# Design review: a minibinder for a Nostocales fasciclin domain

## The starting design and how it sat

The target was a fasciclin domain-containing protein from Nostocales, and the binder was an 88-residue miniprotein with four helices.

Target sequence, possibly one domain of the full protein: MRLTPVYYVILRLESVAFAKLPKGTVDSLLKDIPKLKKILTYHVVSGKVLAADVVKLKSATTVEGSDVKIDASHGVKINNATVATPDIAADNGVIHVIDTVLIPA

Starting binder: DELKKAIIFLFKLTKEMLEEAERELGSGGMEYVMMAYILFGMIAPKKDRKLFEKYFIKFMDAKTYEEQRKYIKKMIKLVDEAYERFKQ

Structure prediction before any mutation:
């Protein structure tokens, strides 16, 4: 069966991002798996958004359902995270590496 | 030691997400693989993360469910191997 292509933007964390979490945050997420799933899906946007296109956006809606803020004025920031490595290309999506875990409001 | 227990749980959760993705190909399976990719990136060593990312990209680019299943199984095997190395 042929798959219908859906394009995803994935905001993958670099290794240091986990260490930046406030103490106790990991423990609280282990007790609240639905919240952990919301945090994970907050790192995914449906639709291909390249670094060149990101500078044109002020926000994007995530799979979690809420928005991330995009600030391209001084490098690219997604909320409080900086894009460290943009545009890791796949045929059906793109991966941008960020330095901070994104937490939905 | 509390951190070690947390990471053990997260390796297990990553595997469960991939197993659910394999069962749910054609419906919600993609979301489970994406959650597993992000979660594994938070907990695994650099070498394991790079190999997982390679499999994840191949999963994203798969043309058939059989190809998707192949790479989910490779990701599950990698999670098991990374967990065993971490546990020791």
């Amino acid at each position: 069966m042929r798959l219908t292509p859906v394009y995803y933007v994935i905001l993958r964390l670099e290794s240091v991002a986990f260490a930046k979490l406030p103490k106790g945050t990991v423990d609280s997420l282990l007790k609240d798996i639905p919240k952990l799933k919301k945090i994970l899906t907050y790192h995914v946007v449906s639709g291909k958004v390249l670094a060149a296109d990101v500078v044109k956006l002020k926000s994007a809606t995530t799979v979690e359902g809420s928005d991330v803020k995009i600030d391209a004025s001084h490098g690219v920031k997604i909320n409080n995270a900086t894009v460290a490595t943009p545009d890791i290309a796949a045929d059906n999506g793109v991966i941008h590496v960020i330095d901070t875990v994104l937490i939905p409001a | 030691d509390e951190l070690k227990k947390a990471i053990i749980f997260l390796f297990k959760l990553t595997k469960e997400m991939l197993e659910e993705a394999e069962r749910e190909l054609g419906s919600g399976g993609m979301e489970y693989v994406m959650m597993a990719y992000i979660l594994f990136g938070m907990i695994a060593p650099k070498k394991d993360r790079k190999l997982f990312e390679k499999y994840f990209i191949k999963f994203m680019d798969a043309k058939t469910y059989e190809e998707q299943r192949k790479y989910i199984k490779k990701m599950i095997k990698l999670v098991d191997e990374a967990y065993e190395r971490f546990k020791q």

All structures and outcomes here were computed, and none was measured.

The binder's second helix formed the center of the interface. Its Met34, Met35, Tyr37, Ile38, Leu39 and Met42 covered a largely nonpolar surface that included target Tyr8, Ile10, Leu13, Phe18, Leu40 and Val44. On one side, helix 1 lay against target Leu30, Ile33 and Lys37. On the other, helix 3 covered target Ala90 and Ile95 and formed a salt bridge from Glu53 to target Arg12. Helix 4 reached the target's N-terminus.

Each design was made from the best one so far, the incumbent, and its substitutions were carried forward only if it ranked higher.

## The flanking helices

The predicted effect of D61N/T64D on binding was negligible, so the starting design remained the incumbent. Binder Asp61 had sat close to the like charge of target Asp91. Asparagine removed that pairing and kept a hydrogen bond to the Asp91 backbone, but the binder lost its hydrogen bonds to target Asn92 and Leu3. Binder position 64 only grazed the target with either side chain. Gains and losses may have canceled.

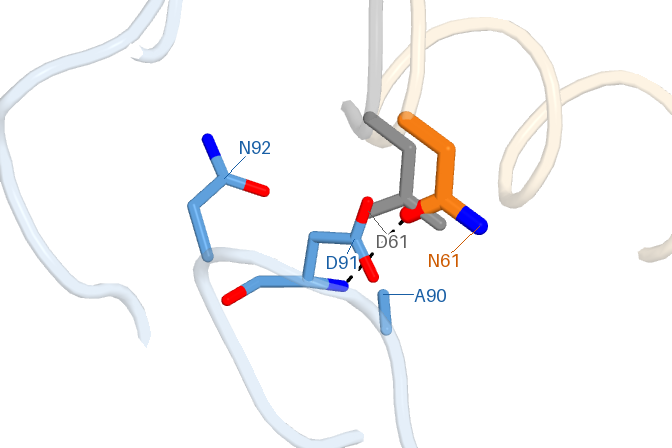
D61N beside target Ala90, Asp91 and Asn92, with the old side chain gray, the new one orange and target residues blue. The close-ups each come from a single predicted structure, whose polar contacts are dashed; a bond that most other predictions lack is treated as absent in the text.

With F9L/A62N, the binder was predicted to bind about as well as before. The smaller Leu9 kept the contact with target Leu30 and gave up Ile33, while binder position 62 stayed at the fringe, near target Leu3. The phenyl ring's extra reach appeared dispensable here.

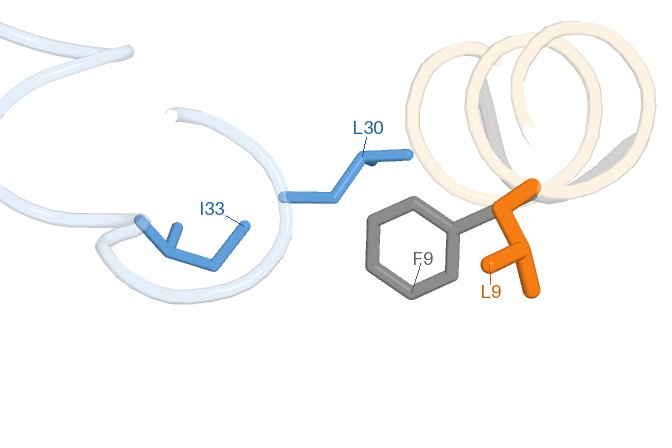
F9L beside target Leu30 and Ile33.

The Y32F/E53M change seemed to hurt predicted binding badly. The binder could not be placed reliably, leaving only the old contacts as a guide. Binder Tyr32 had merely brushed target Lys37, whereas Glu53 had paired with target Arg12. Methionine cannot form that salt bridge, which made it the likelier cause, though neither substitution was tested alone.

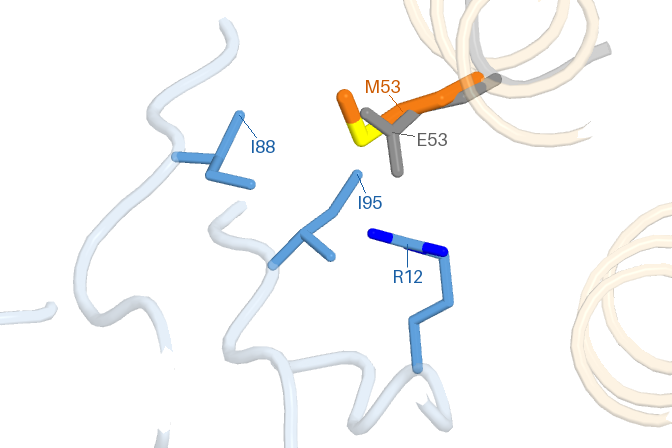
E53M with target Arg12, Ile88 and Ile95.

## Helix 2 over the target's strands

The computed effect of Y37W/Y65R was strongly unfavorable, and no dependable complex emerged. Binder Tyr37 had fitted against target Ile10, Arg12 and Ile95 and hydrogen-bonded to the arginine. Tryptophan is bulkier and lacks the hydroxyl, so it may have suited neither role. The design also put a charge at binder position 65, which had rested on target Met1 and Leu3.

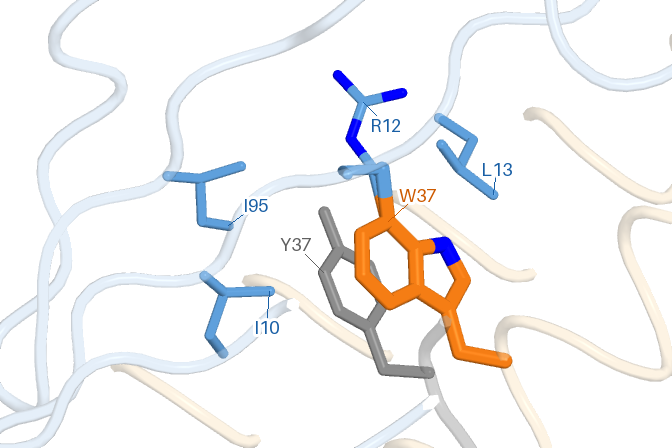
Y37W with target Ile10, Arg12, Leu13 and Ile95.

I38Y/Y65F was predicted to make binding far worse, again without a trustworthy arrangement of the chains. Binder Ile38 had nestled among target Ile10, Leu40 and His43, where a long aromatic side chain with a polar tip probably lacked room. Removing the hydroxyl of binder Tyr65 looked milder, but its share was unknown.

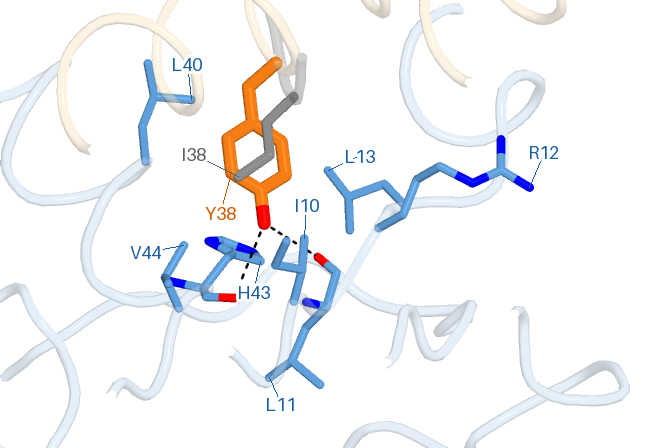
I38Y among target residues including Ile10, Leu40 and His43.

## The Ala90–Asn92 edge and the Tyr8 patch

The L13I/D61N change seemed to help in the model, and this design became the incumbent. Binder Leu13 had scarcely reached target Ile33 and Leu36, whereas isoleucine packed against Ile33. Binder Asn61 behaved as before, removing the like charge beside target Asp91 while hydrogen bonds to target Asn92 and Leu3 were lost. Since D61N/T64D had been neutral, the new nonpolar contact was a plausible source of the gain, although T64D could have masked a benefit from asparagine.

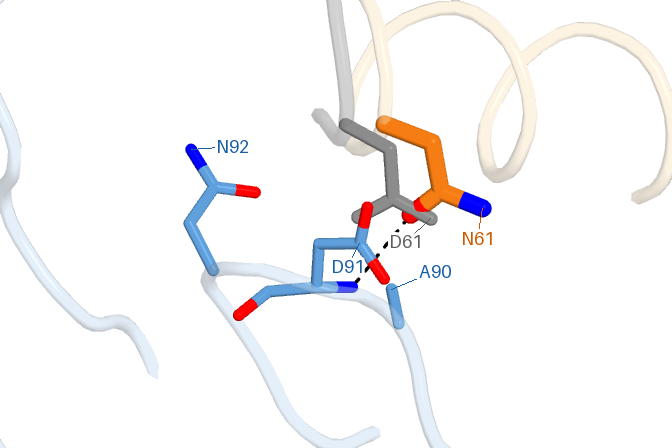
D61N with target Ala90, Asp91 and Asn92.

The modeled effect of M60L/R85K was unfavorable. Binder Met60 had lain against target Ala90 and Asn92. Leucine kept the first contact and exchanged the second for a backbone hydrogen bond, while binder position 85 had no lasting contact in either form. Flexible methionine may have followed this edge better than a branched side chain could.

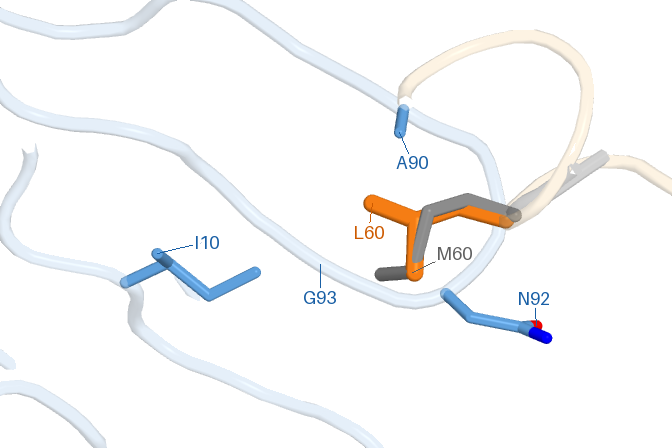
M60L with target Ile10, Ala90, Asn92 and Gly93.

With E2D/M34E, the binder was expected to bind far worse, and its position became uncertain. E2D retained a negative charge that had been near target Asp27. M34E introduced one where methionine had covered target Tyr8, Ile10 and Val44. Stripping water from a carboxylate to bury it against nonpolar residues is costly, and this was the more likely problem.

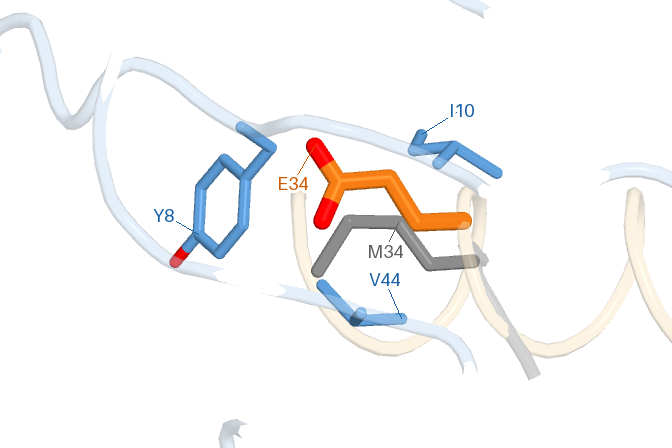
M34E with target Tyr8, Ile10 and Val44.

## The target's helical face

The L3R/Y65S change appeared to help predicted binding and was carried forward. The binder's Leu3 had only skimmed target Phe18. Arginine packed against that residue and hydrogen-bonded to the backbone of target Phe18 and Leu21, a natural role for a long side chain tipped with donors. Meanwhile, binder Ser65 and Gln68 no longer held the target's N-terminus. The arginine contacts plausibly outweighed that loss, though the two effects were not separated.

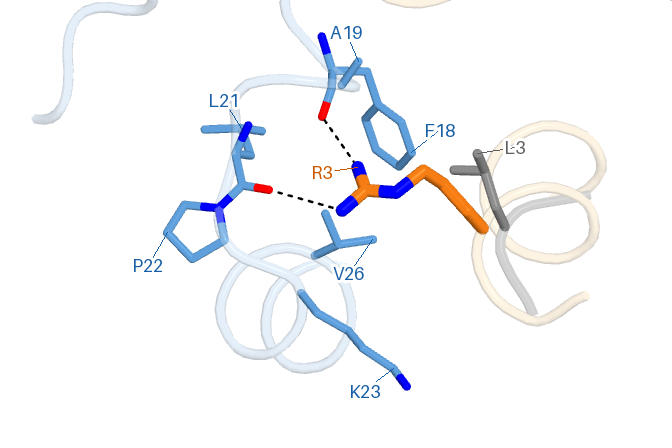
L3R near target Phe18, Leu21 and neighboring residues.

The predicted effect of Y32H/M35I was severely unfavorable. Binder Met35 had spanned target Lys37, Leu40 and Thr41, but the shorter isoleucine missed Lys37, and binder His32 remained as marginal as the tyrosine. Binder Met17 also lost target Leu40, and Arg3 lost its hydrogen bond to target Phe18. A beta-branched residue at position 35 may have disturbed the seating of both helices.

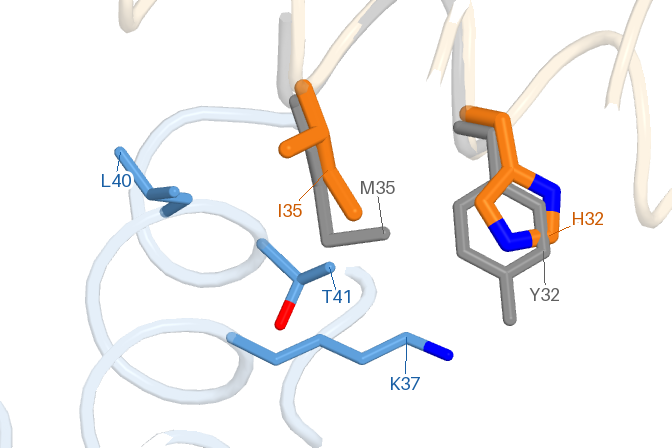
M35I and Y32H with target Lys37, Leu40 and Thr41.

F9Y/F56I made the binder bind far worse in the model. Binder Phe56 had covered target Ile10 and Ile95, whereas isoleucine hardly reached Ile95 alone. Binder Tyr9 lost target Ile33, and helix 1 shed contacts with target Phe18 and Lys37. Leu9 had earlier given up Ile33 without evident cost, so suspicion fell on the missing ring at position 56, or on the new hydroxyl at position 9.

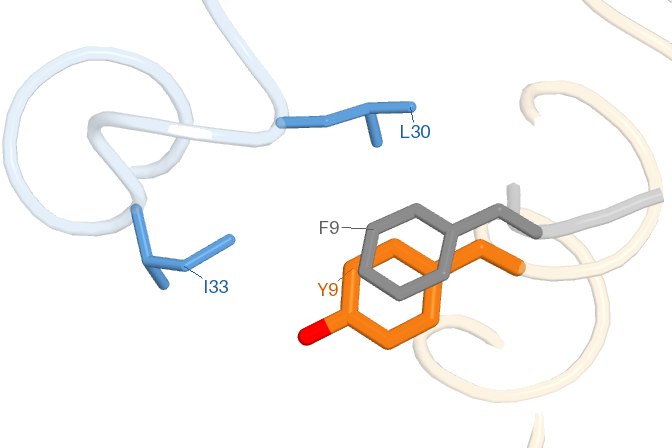
F9Y beside target Leu30 and Ile33.

## The center around target Arg12, Leu13 and Leu40

The Y37W/I38F change seemed to hurt greatly, and the prediction gave no reliable binding mode. It enlarged two adjacent binder residues that had both rested on target Ile10. Every design with Trp37 or an aromatic residue at position 38 had now fared much worse, suggesting limited space, although each carried a second substitution.

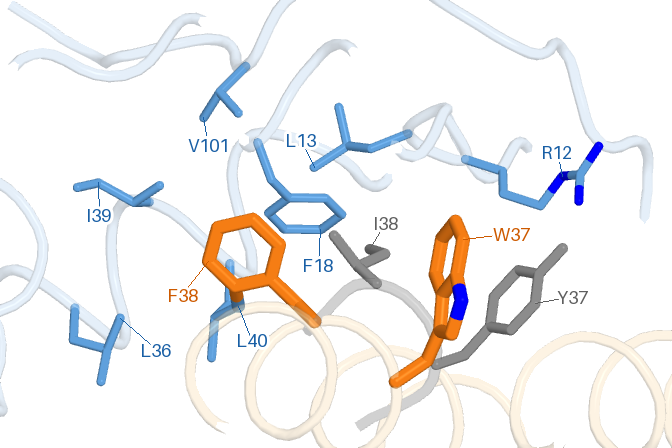
I38F and Y37W with target residues including Arg12, Leu13, Phe18 and Leu40.

For R3E/M42F, the computed effect on binding was strongly unfavorable. Binder Phe42 kept methionine's contacts with target Leu13 and Phe18 and added Val101. Binder Glu3, however, could not donate arginine's hydrogen bonds to the target backbone and made only glancing contact with Phe18. Binder Met17 also lost target Lys37. Loosening of helix 1 was a reasonable explanation, though crowding by Phe42 remained possible.

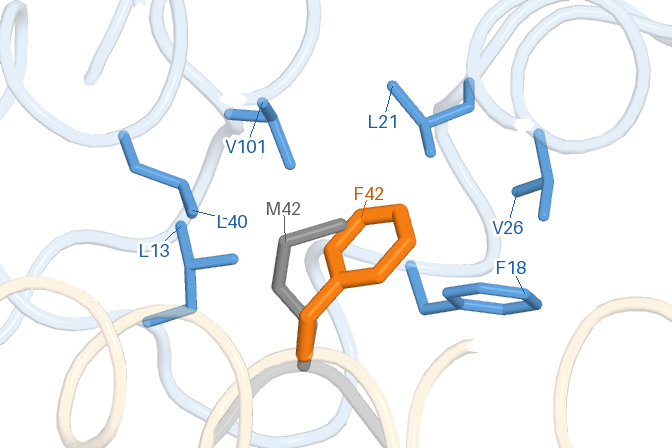
M42F with target residues including Leu13, Phe18 and Val101.

I7L/E53D left the binder's predicted binding essentially unchanged and was not kept. Binder Leu7 lay against target Phe18 as isoleucine had, and Asp53 preserved both the packing and the salt bridge with target Arg12. Set beside the Y32F/E53M design, this suggested that charge mattered more than length at position 53.

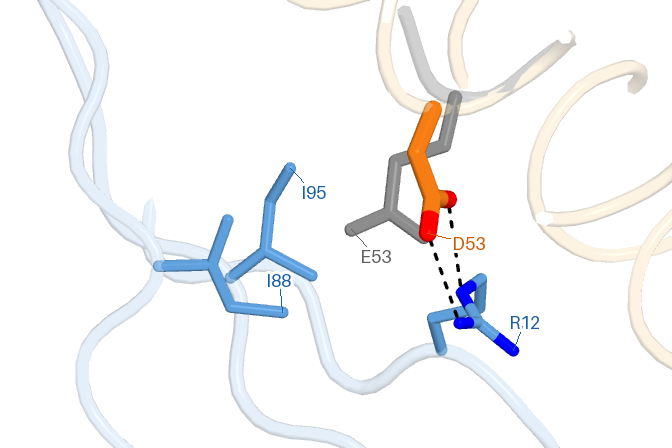
E53D with target Arg12, Ile88 and Ile95.

The E31L/E53D change seemed to help modeled binding and gave a new incumbent. Binder Glu31 had by then retained only a faint contact with target Val63. Leucine packed against target Thr41, binder Ile38 picked up target Leu13, and Asp53 again held the salt bridge. Because E53D had been neutral alongside I7L, the gain probably came from placing a nonpolar side chain at position 31.

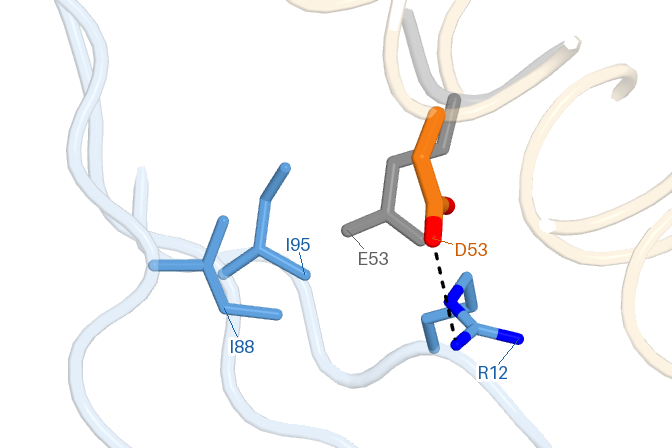
E53D beside target Arg12, with Ile88 and Ile95 also drawn.

The predicted effect of L39W/T64Q was heavily unfavorable. Binder Trp39 kept leucine's contact with target Leu40 and added Leu36, while position 64 stayed off the interface. Helix 1 gained contacts with target Val26, but binder Ala6 lost target Leu30, and Phe9 and Ile13 both lost target Ile33. The large indole may have won its extra contact by displacing the neighboring helix.

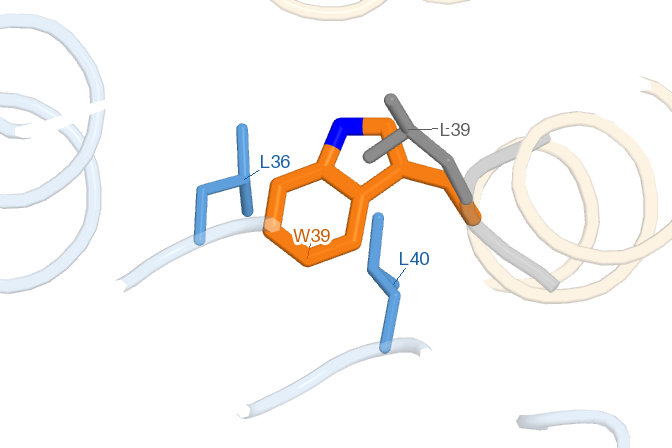
L39W against target Leu36 and Leu40.

With R49S/S65Y, the binder was predicted to bind better, and both substitutions were kept. Binder Arg49 had hydrogen-bonded to target Ser15 but also placed a positive charge near target Arg12. Serine removed both interactions, and binder Gly41 gained a backbone hydrogen bond to Ser15. The restored Tyr65 packed on target Leu3 again. Relief of repulsion, recovered packing or both could have accounted for the gain.

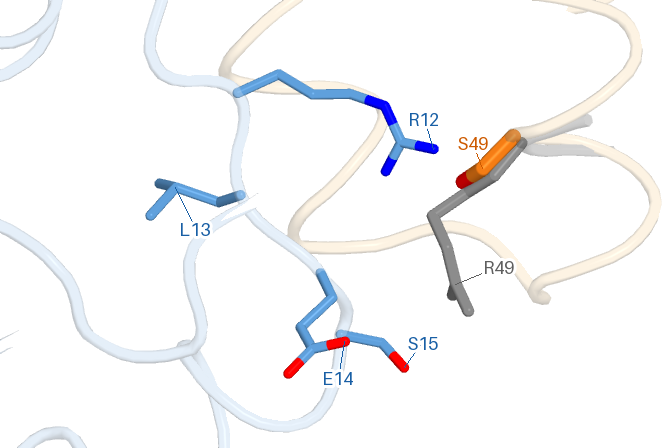
R49S near target Arg12, Leu13, Glu14 and Ser15.

The M34F/L39F change appeared to hurt predicted binding severely. Binder Phe34 touched the same target residues as methionine, and Phe39 added target Leu36 to Leu40. Yet binder Ala6 and Leu10 came away from target Leu30, and Arg3 lost its hydrogen bond to target Phe18. The resemblance to the Trp39 design suggested that extra bulk on helix 2 again unsettled helix 1.

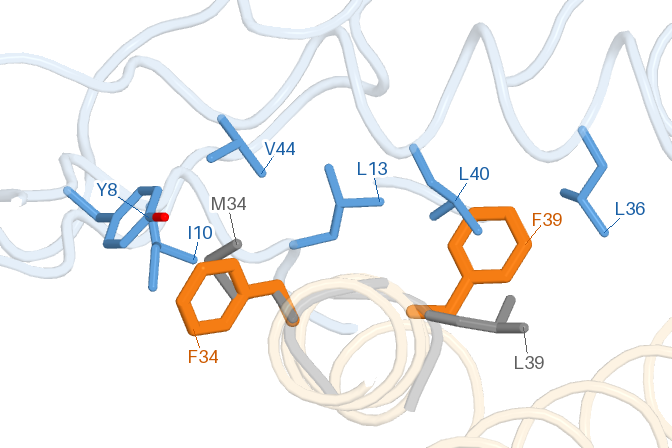
M34F and L39F with target residues including Tyr8, Ile10, Leu36 and Leu40.

## The whole interface

The best design was the incumbent established by R49S/S65Y, and its predicted binding ranked far above that of the start. It carried L3R/L13I/E31L/R49S/E53D/D61N, with position 65 back at tyrosine, and its interface was modeled with confidence.

Final binder: DERKKAIIFLFKITKEMLEEAERELGSGGMLYVMMAYILFGMIAPKKDSKLFDKYFIKFMNAKTYEEQRKYIKKMIKLVDEAYERFKQ

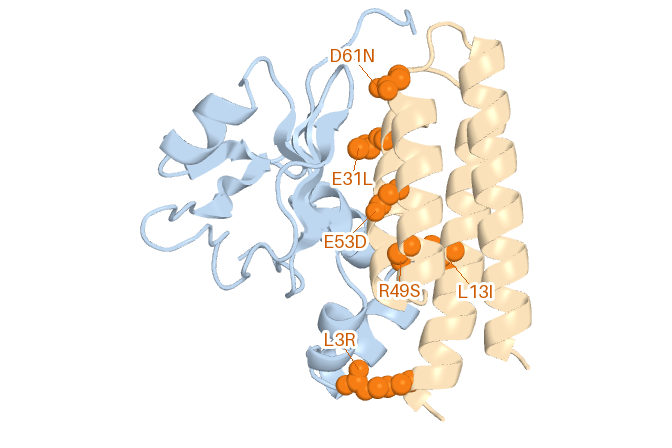
The final complex, with the target pale blue, the binder pale orange and side chains that differ from the start as orange spheres.

Because substitutions came in pairs, preferences at single positions remained inferences. At the center, the predictions favored a closely fitted, largely nonpolar helix 2: flexible methionines at binder positions 34, 35 and 42, tyrosine at 37, and medium-sized aliphatic residues at 31, 38 and 39.

On helix 1, they favored arginine at position 3 to reach the backbone of target Phe18 and Leu21, isoleucine at 13, and nonpolar cover for target Leu30 and Ile33. Leucine was tolerated at binder positions 7 and 9. On helix 3, they favored Phe56 over target Ile10 and Ile95, methionine at 60, and either acidic residue at 53 opposite target Arg12. Neutral residues at binder positions 49 and 61 avoided like charges beside target Arg12 and Asp91. Helix 4 seemed less critical, since designs improved both when Tyr65 was removed and when it returned.

The predictions disfavored designs that put a charge at binder position 34, removed the acid at 53, reversed the charge at 3, or shortened the side chains at 35 and 56. They also consistently disfavored larger aromatic residues at positions 37 to 39. Where such designs could be modeled, the added contacts at the center came with losses along helix 1.